# Side-chain changes in a nanobody modelled against a Bdellovibrionota toxin

An aspartate on a short loop between a helix and a strand marked the site studied here, on a toxin from Bdellovibrionota. The binder was a nanobody, numbered sequentially along its chain. All structures and binding outcomes were computed, and none was measured.

Target sequence: MFEWDNKKNEEIKKRHGISFEELEVCIKIDSVIIETPNENRNQNAFLTFLNDYPIIVPFEIRGDNYRLITAWPDRRYKDE

Starting nanobody: QVQLVESGGGLVQPGGSLRLSCAASGFTFILAQMNWYRQVPGQGLEWVTSISISGITGYADSVKGRFTVSRDNPKSTVSLQMNSLKPEDTGVYYCMALDLTGTVTMHWGQGTQVTVSS

Backbone model:
């Protein structure tokens, strides 16, 4: 199951116009796990698409759940 | 019953190659993202590579350029070609299916041992 922090969900709605609810649907349609740079270590994320635009969604696995951390549109993955 | 069965592991010298295979059954393979993870001795489970239902791939930085993931949907198999193997690639390699139909479910294989040593 997917889970997230409601405060973070409001942040990404304001910043990017996207929500974790929308991203859950996108990830279920088509997605792949990738590794993105983090300041201290590389981080696993879903690469998914909303209206054909790439969205990066870092996550952590907690038991049987995927905790979605944040999200941003990232043009570097266009045409990937 | 869901099954993921890895094969192709073994002992190989540094610089060598191995090809791992994962045979899947009991779920709708073409609607699952397929993944390889590894458990390195003394470390936790590490993501290695993924391939989406549409064939988009992702690789950990530590294996980019050396490993290639592929899937054969008619045969319900995913493969991992591992080239230029290093001692740090030693570990138990697990196939994992992320089944995105309905509730998201992880299916795990039993693992296959890869040992890279002189």

In the starting model, the binder's CDR2 lay against target Asp30 and Val32, with CDR1 and framework residues along the Val32 to Glu35 strand. CDR3 reached target Phe2, Lys28, Phe46 and Tyr66. Each mutant was built on, and compared with, the best design so far, called the baseline.

## 1. Positions 52 and 53

With asparagine in place of Ser52 and leucine in place of Ile53, predicted affinity was lower. These CDR2 residues had rested on target Val32 and Asp30, respectively. The mutant could not be docked reliably, and neither change could be blamed alone.

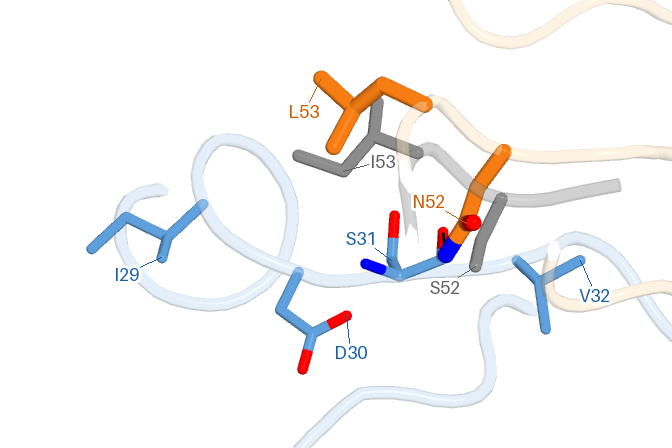
Asparagine in place of Ser52 and leucine in place of Ile53 near target Asp30 and Val32, with old side chains gray, new ones orange and target residues blue. In every panel, a dashed line is a polar contact in that particular model; some don't hold up in repeat predictions, and the text doesn't count them.

## 2. Position 52

The mutant with glutamine in place of Ser52 came out behind the baseline in computed affinity. Its binding mode was uncertain. As with asparagine, a larger amide may have fitted poorly where serine met target Val32.

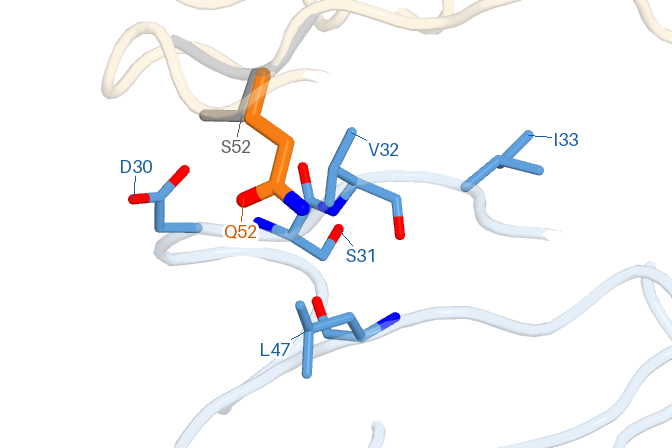
Glutamine in place of Ser52, laid onto the earlier design's pose, near target Asp30, Val32 and Leu47.

## 3. Positions 33 and 103

With tryptophan in place of Gln33 and phenylalanine in place of Thr103, the binder was predicted to perform worse. Gln33, in CDR1, had hydrogen-bonded to target Ser31 and the backbones of Ser31 and Ile33, while Thr103, in CDR3, only grazed target Met1. No dependable complex emerged to show whether either ring was too bulky.

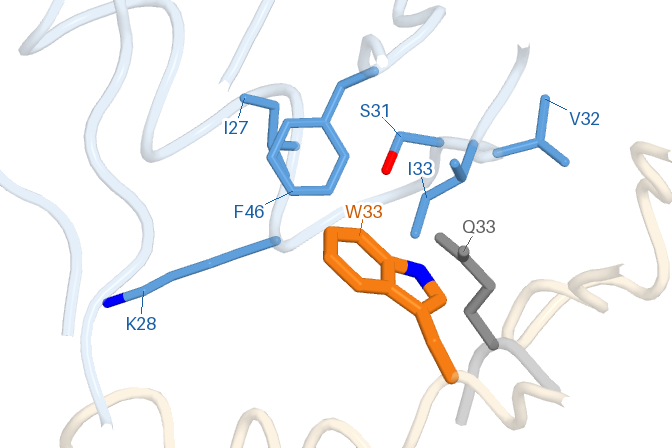
Tryptophan in place of Gln33, near target Ser31, Val32, Ile33 and Phe46.

## 4. Position 100

Isoleucine in place of Leu100 brought a decline in predicted binding. This CDR3 leucine had lain against target Lys28. Isoleucine branches closer to the backbone, so shape may have mattered, but the mutant's placement was too uncertain to tell.

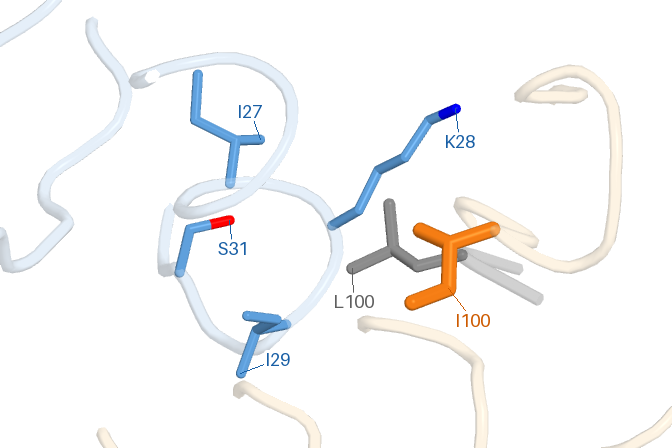
Isoleucine in place of Leu100, near target Ile27, Lys28 and Ile29.

## 5. Positions 52 and 54

The mutant with asparagine in place of Ser52 and valine in place of Ser54 was expected to bind worse than the baseline. Valine could not reproduce the hydrogen bond from Ser54 to target Asp30, and position 52 was again enlarged beside target Val32. Either could have contributed, and no convincing pose was found. The starting design remained the baseline.

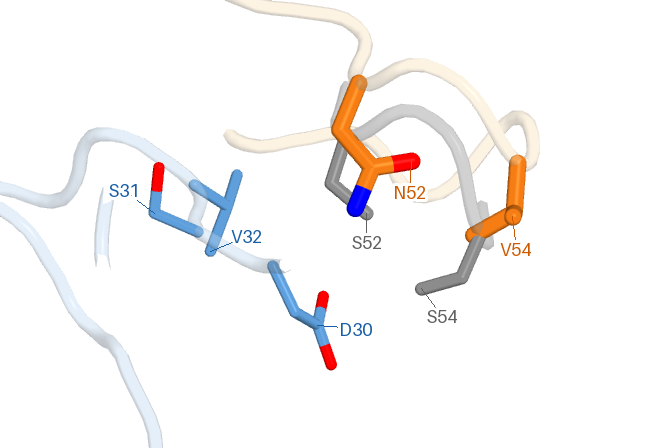
Asparagine in place of Ser52 and valine in place of Ser54, near target Asp30, Ser31 and Val32.

## 6. Position 33

With methionine in place of Gln33, predicted affinity was far higher. Methionine gave up the glutamine's hydrogen bonds, kept the contact with target Val32, and also packed against Ser31, Ile33 and Phe46. A flexible, nonpolar side chain apparently suited this largely hydrophobic patch better than an amide. This mutant became the baseline.

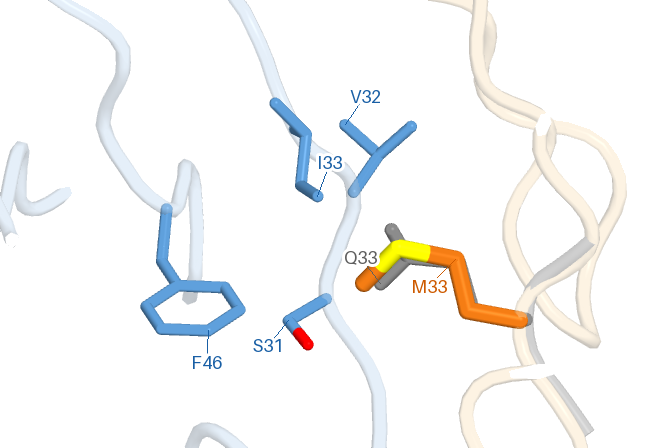
Methionine in place of Gln33, with target Ser31, Val32, Ile33 and Phe46.

## 7. Position 98

The mutant with histidine in place of Leu98 fell behind the baseline in computed affinity. Both side chains reached from CDR3 to target Phe46 and Tyr66, so the contacts did not explain the loss. Partly burying a polar ring may have been costly.

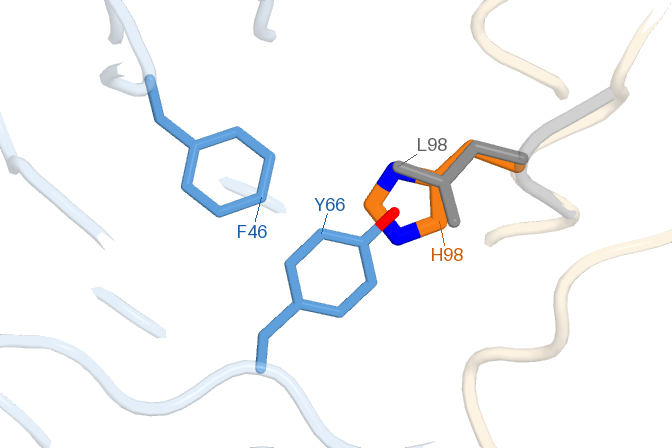
Histidine in place of Leu98, with target Phe46 and Tyr66.

## 8. Position 102

With threonine in place of Gly102, the binder was predicted to perform about on par with the baseline. The glycine backbone in CDR3 had hydrogen-bonded to target Lys28, which threonine only brushed. That bond seemed dispensable, and the change was not kept.

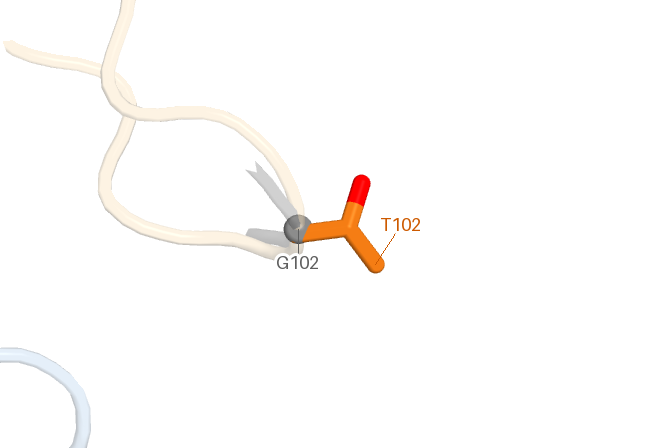
Threonine in place of Gly102, with no target residue close enough to be drawn.

## 9. Position 100

Glutamate in place of Leu100 caused a steep decline in predicted binding. It retained the packing against target Lys28 and hydrogen-bonded to that residue's backbone, but formed no salt bridge. The cost of stripping water from a carboxylate probably outweighed the new bond.

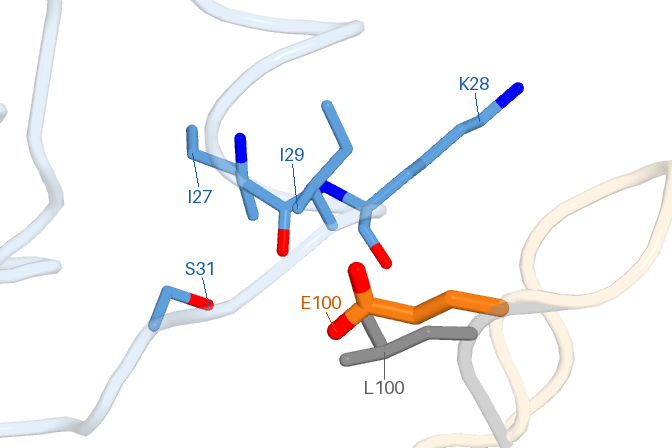
Glutamate in place of Leu100, near target Ile27, Lys28 and Ser31.

## 10. Positions 54 and 56

The mutant with lysine in place of Ser54 and arginine in place of Ile56 was expected to bind better than the baseline. Both new CDR2 residues formed salt bridges with target Asp30, while hydrogen bonds to it from Ser54 and Ser52 were lost. Arginine also preserved the isoleucine's packing on target Val32 and Phe49 and hydrogen-bonded to the backbone of Glu80.

Long, basic side chains seemed to suit an acid bordered by nonpolar surface, although their separate contributions were unknown. Both changes were carried forward.

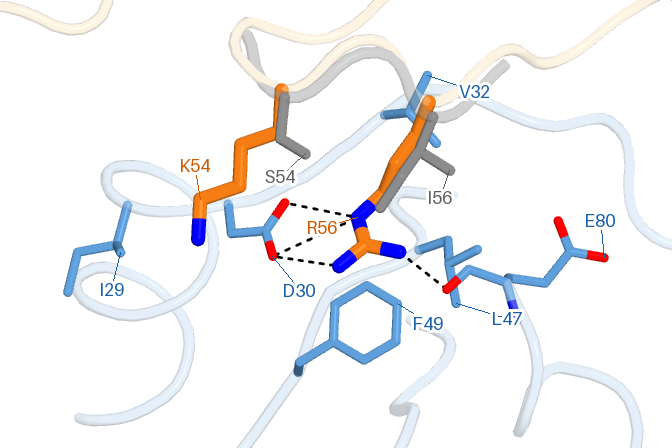
Lysine in place of Ser54 and arginine in place of Ile56, with target Asp30, Val32, Phe49 and Glu80.

## 11. Position 100

With glutamate in place of Leu100 on the new baseline, predicted affinity was far lower. It still lay against target Lys28, this time without the backbone hydrogen bond. A nearby lysine was evidently not enough to favor an acid here.

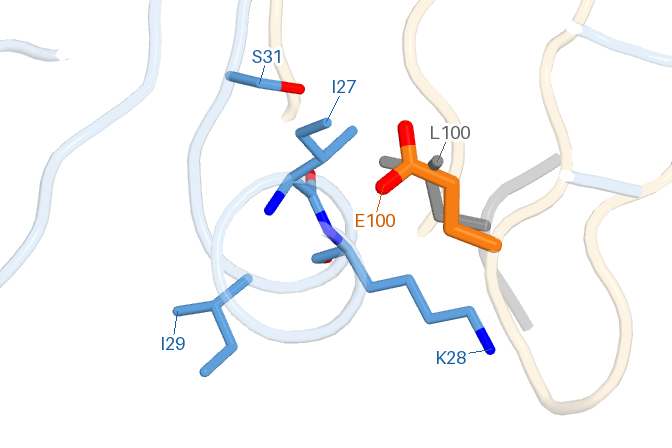
Glutamate in place of Leu100, near target Lys28, Ile29 and Ser31.

## 12. Position 58

The mutant with methionine in place of Gly58 came out far behind in computed affinity. The CDR2 glycine had only skimmed the target strand, whereas methionine pressed against target Val32, Ile34, Leu47, Tyr77 and Glu80.

Binder Tyr37 and Ser50 gained hydrogen bonds to target Asn44 and the Ile33 backbone, respectively. However, binder Lys54 lost its salt bridge to Asp30, Trp47 its contact with Asn44, and Ser52 its contact with Val32. The added bulk probably shifted the binder out of a better fit.

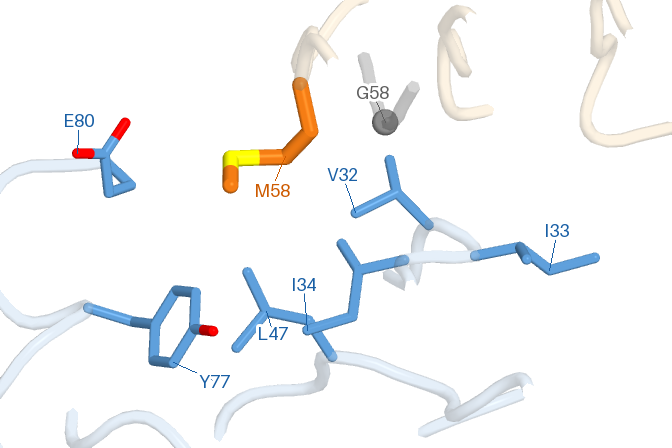
Methionine in place of Gly58, with target Val32, Ile34, Leu47, Tyr77 and Glu80.

## 13. Position 103

With proline in place of Thr103, the binder was predicted to perform much like the baseline. Threonine's marginal contact with target Met1 disappeared, suggesting that it had contributed little. Threonine was retained.

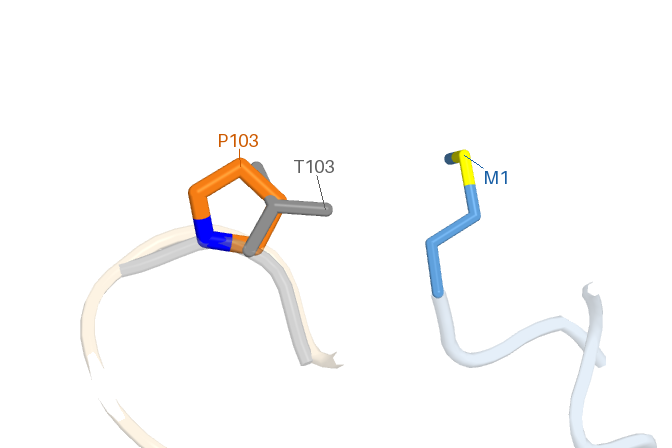
Proline in place of Thr103, near target Met1.

## 14. Position 98

Isoleucine in place of Leu98 left predicted binding essentially unchanged. It kept the contact with target Tyr66 but lost that with Phe46. Since histidine had touched both and fared worse, nonpolar character appeared to matter more than reaching both rings. Leucine stayed.

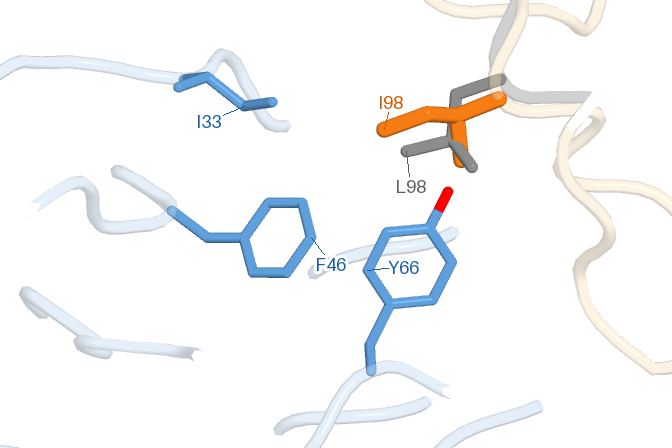
Isoleucine in place of Leu98, near target Ile33, Phe46 and Tyr66.

## 15. Position 33

The mutant with glutamine in place of Met33, a return to the starting residue, was expected to bind far worse. Methionine had covered target Ser31, Val32, Ile33 and Phe46, and without it the complex could not be modelled with confidence. The basic CDR2 residues apparently could not compensate.

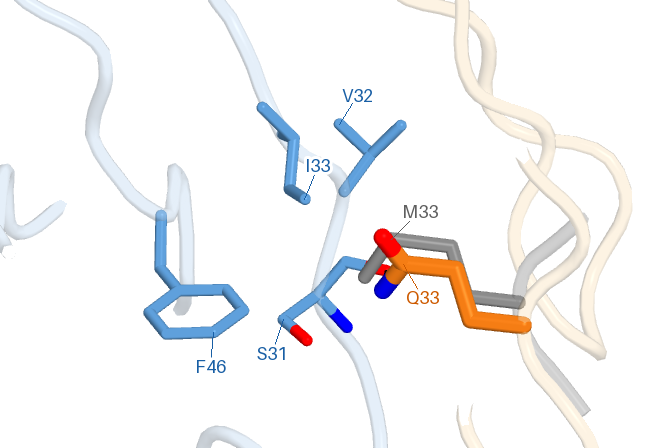
Glutamine in place of Met33, near target Ser31, Val32, Ile33 and Phe46.

## 16. Position 104

With tryptophan in place of Val104, predicted affinity was lower. The CDR3 valine had packed against target Phe2, and tryptophan additionally reached Ile27, Lys28, Phe46 and Tyr66. Meanwhile, binder Leu98 left Phe46 and Gly102 lost its bond to Lys28. Similar losses had been tolerated separately, so crowding by the large ring may have been the greater problem.

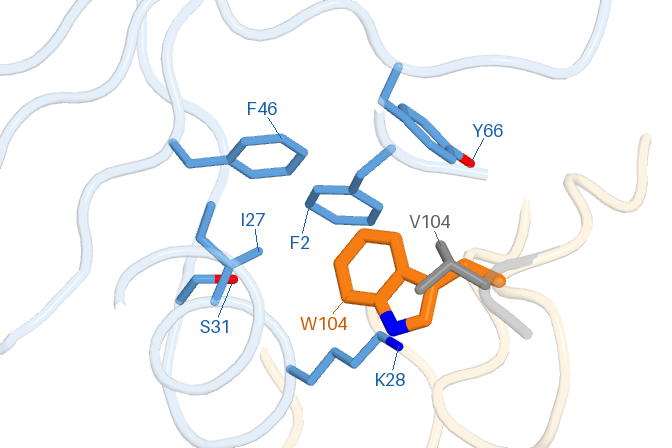
Tryptophan in place of Val104, with target Phe2, Ile27, Lys28, Phe46 and Tyr66.

## 17. Position 106

The mutant with serine in place of Met106 came out ahead of the baseline in computed affinity. The CDR3 methionine had rested on target Ile61, Asp64 and Tyr66, and serine traded that packing for a hydrogen bond to Tyr66. A small hydroxyl plausibly suited this partly polar surface better. The change was carried forward.

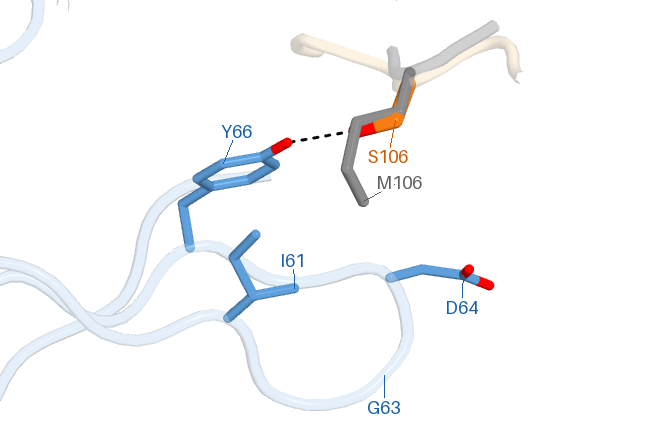
Serine in place of Met106, near target Ile61, Asp64 and Tyr66.

## 18. Positions 51 and 54

With tryptophan in place of Ile51 and asparagine in place of Lys54, the binder was predicted to perform about as well as the baseline. Position 51, in CDR2, lost its faint contact with target Val32. Asparagine replaced the lysine's salt bridge with hydrogen bonds to target Asp30 and the Ile29 backbone. Elsewhere, binder Tyr37 met target Ile61, and Ser50 left target Ile33.

A charge at position 54 therefore seemed optional with Arg56 present, although the paired changes could have offset each other. Neither was kept.

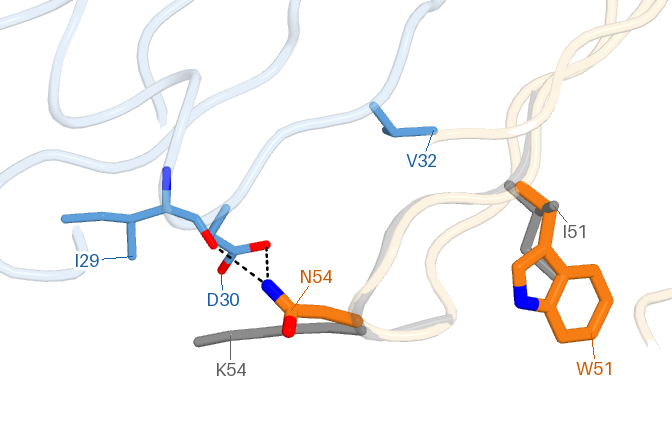
Tryptophan in place of Ile51 and asparagine in place of Lys54, near target Ile29, Asp30 and Val32.

## The final design and the target's preferences

Mutant 17 was the best overall, carrying Met33, Lys54, Arg56 and Ser106. Its interface was modelled with confidence, and it was predicted to bind far better than the starting nanobody.

Final nanobody: QVQLVESGGGLVQPGGSLRLSCAASGFTFILAMMNWYRQVPGQGLEWVTSISIKGRTGYADSVKGRFTVSRDNPKSTVSLQMNSLKPEDTGVYYCMALDLTGTVTSHWGQGTQVTVSS

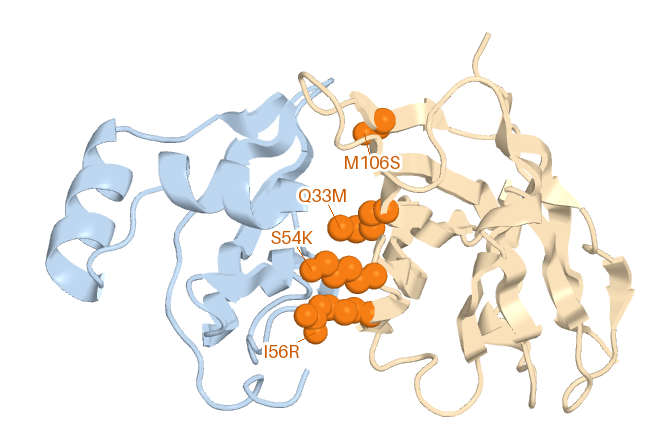
The final complex, with the target pale blue, the binder pale orange and side chains that differ from the start as orange spheres.

Above all, the predictions favored flexible, nonpolar methionine at binder position 33, against target Val32, Ile33 and Phe46. They also favored long, basic side chains at 54 and 56 around target Asp30, although a neutral hydrogen-bond donor may suffice at 54. In CDR3, they favored an aliphatic residue at 98 and a small hydroxyl at 106, both facing target Tyr66, with leucine at 100 against Lys28 and compact valine at 104 against Phe2. Binder Trp47, Ser50 and Asp61 lined the target strand but were never varied, and positions 102 and 103 each tolerated a substitution.

The predictions disfavored glutamine at 33, larger amides at 52, histidine at 98, and isoleucine or especially glutamate at 100. They also weighed against added bulk at 58 and 104, where touching more of the target came at the expense of the existing fit.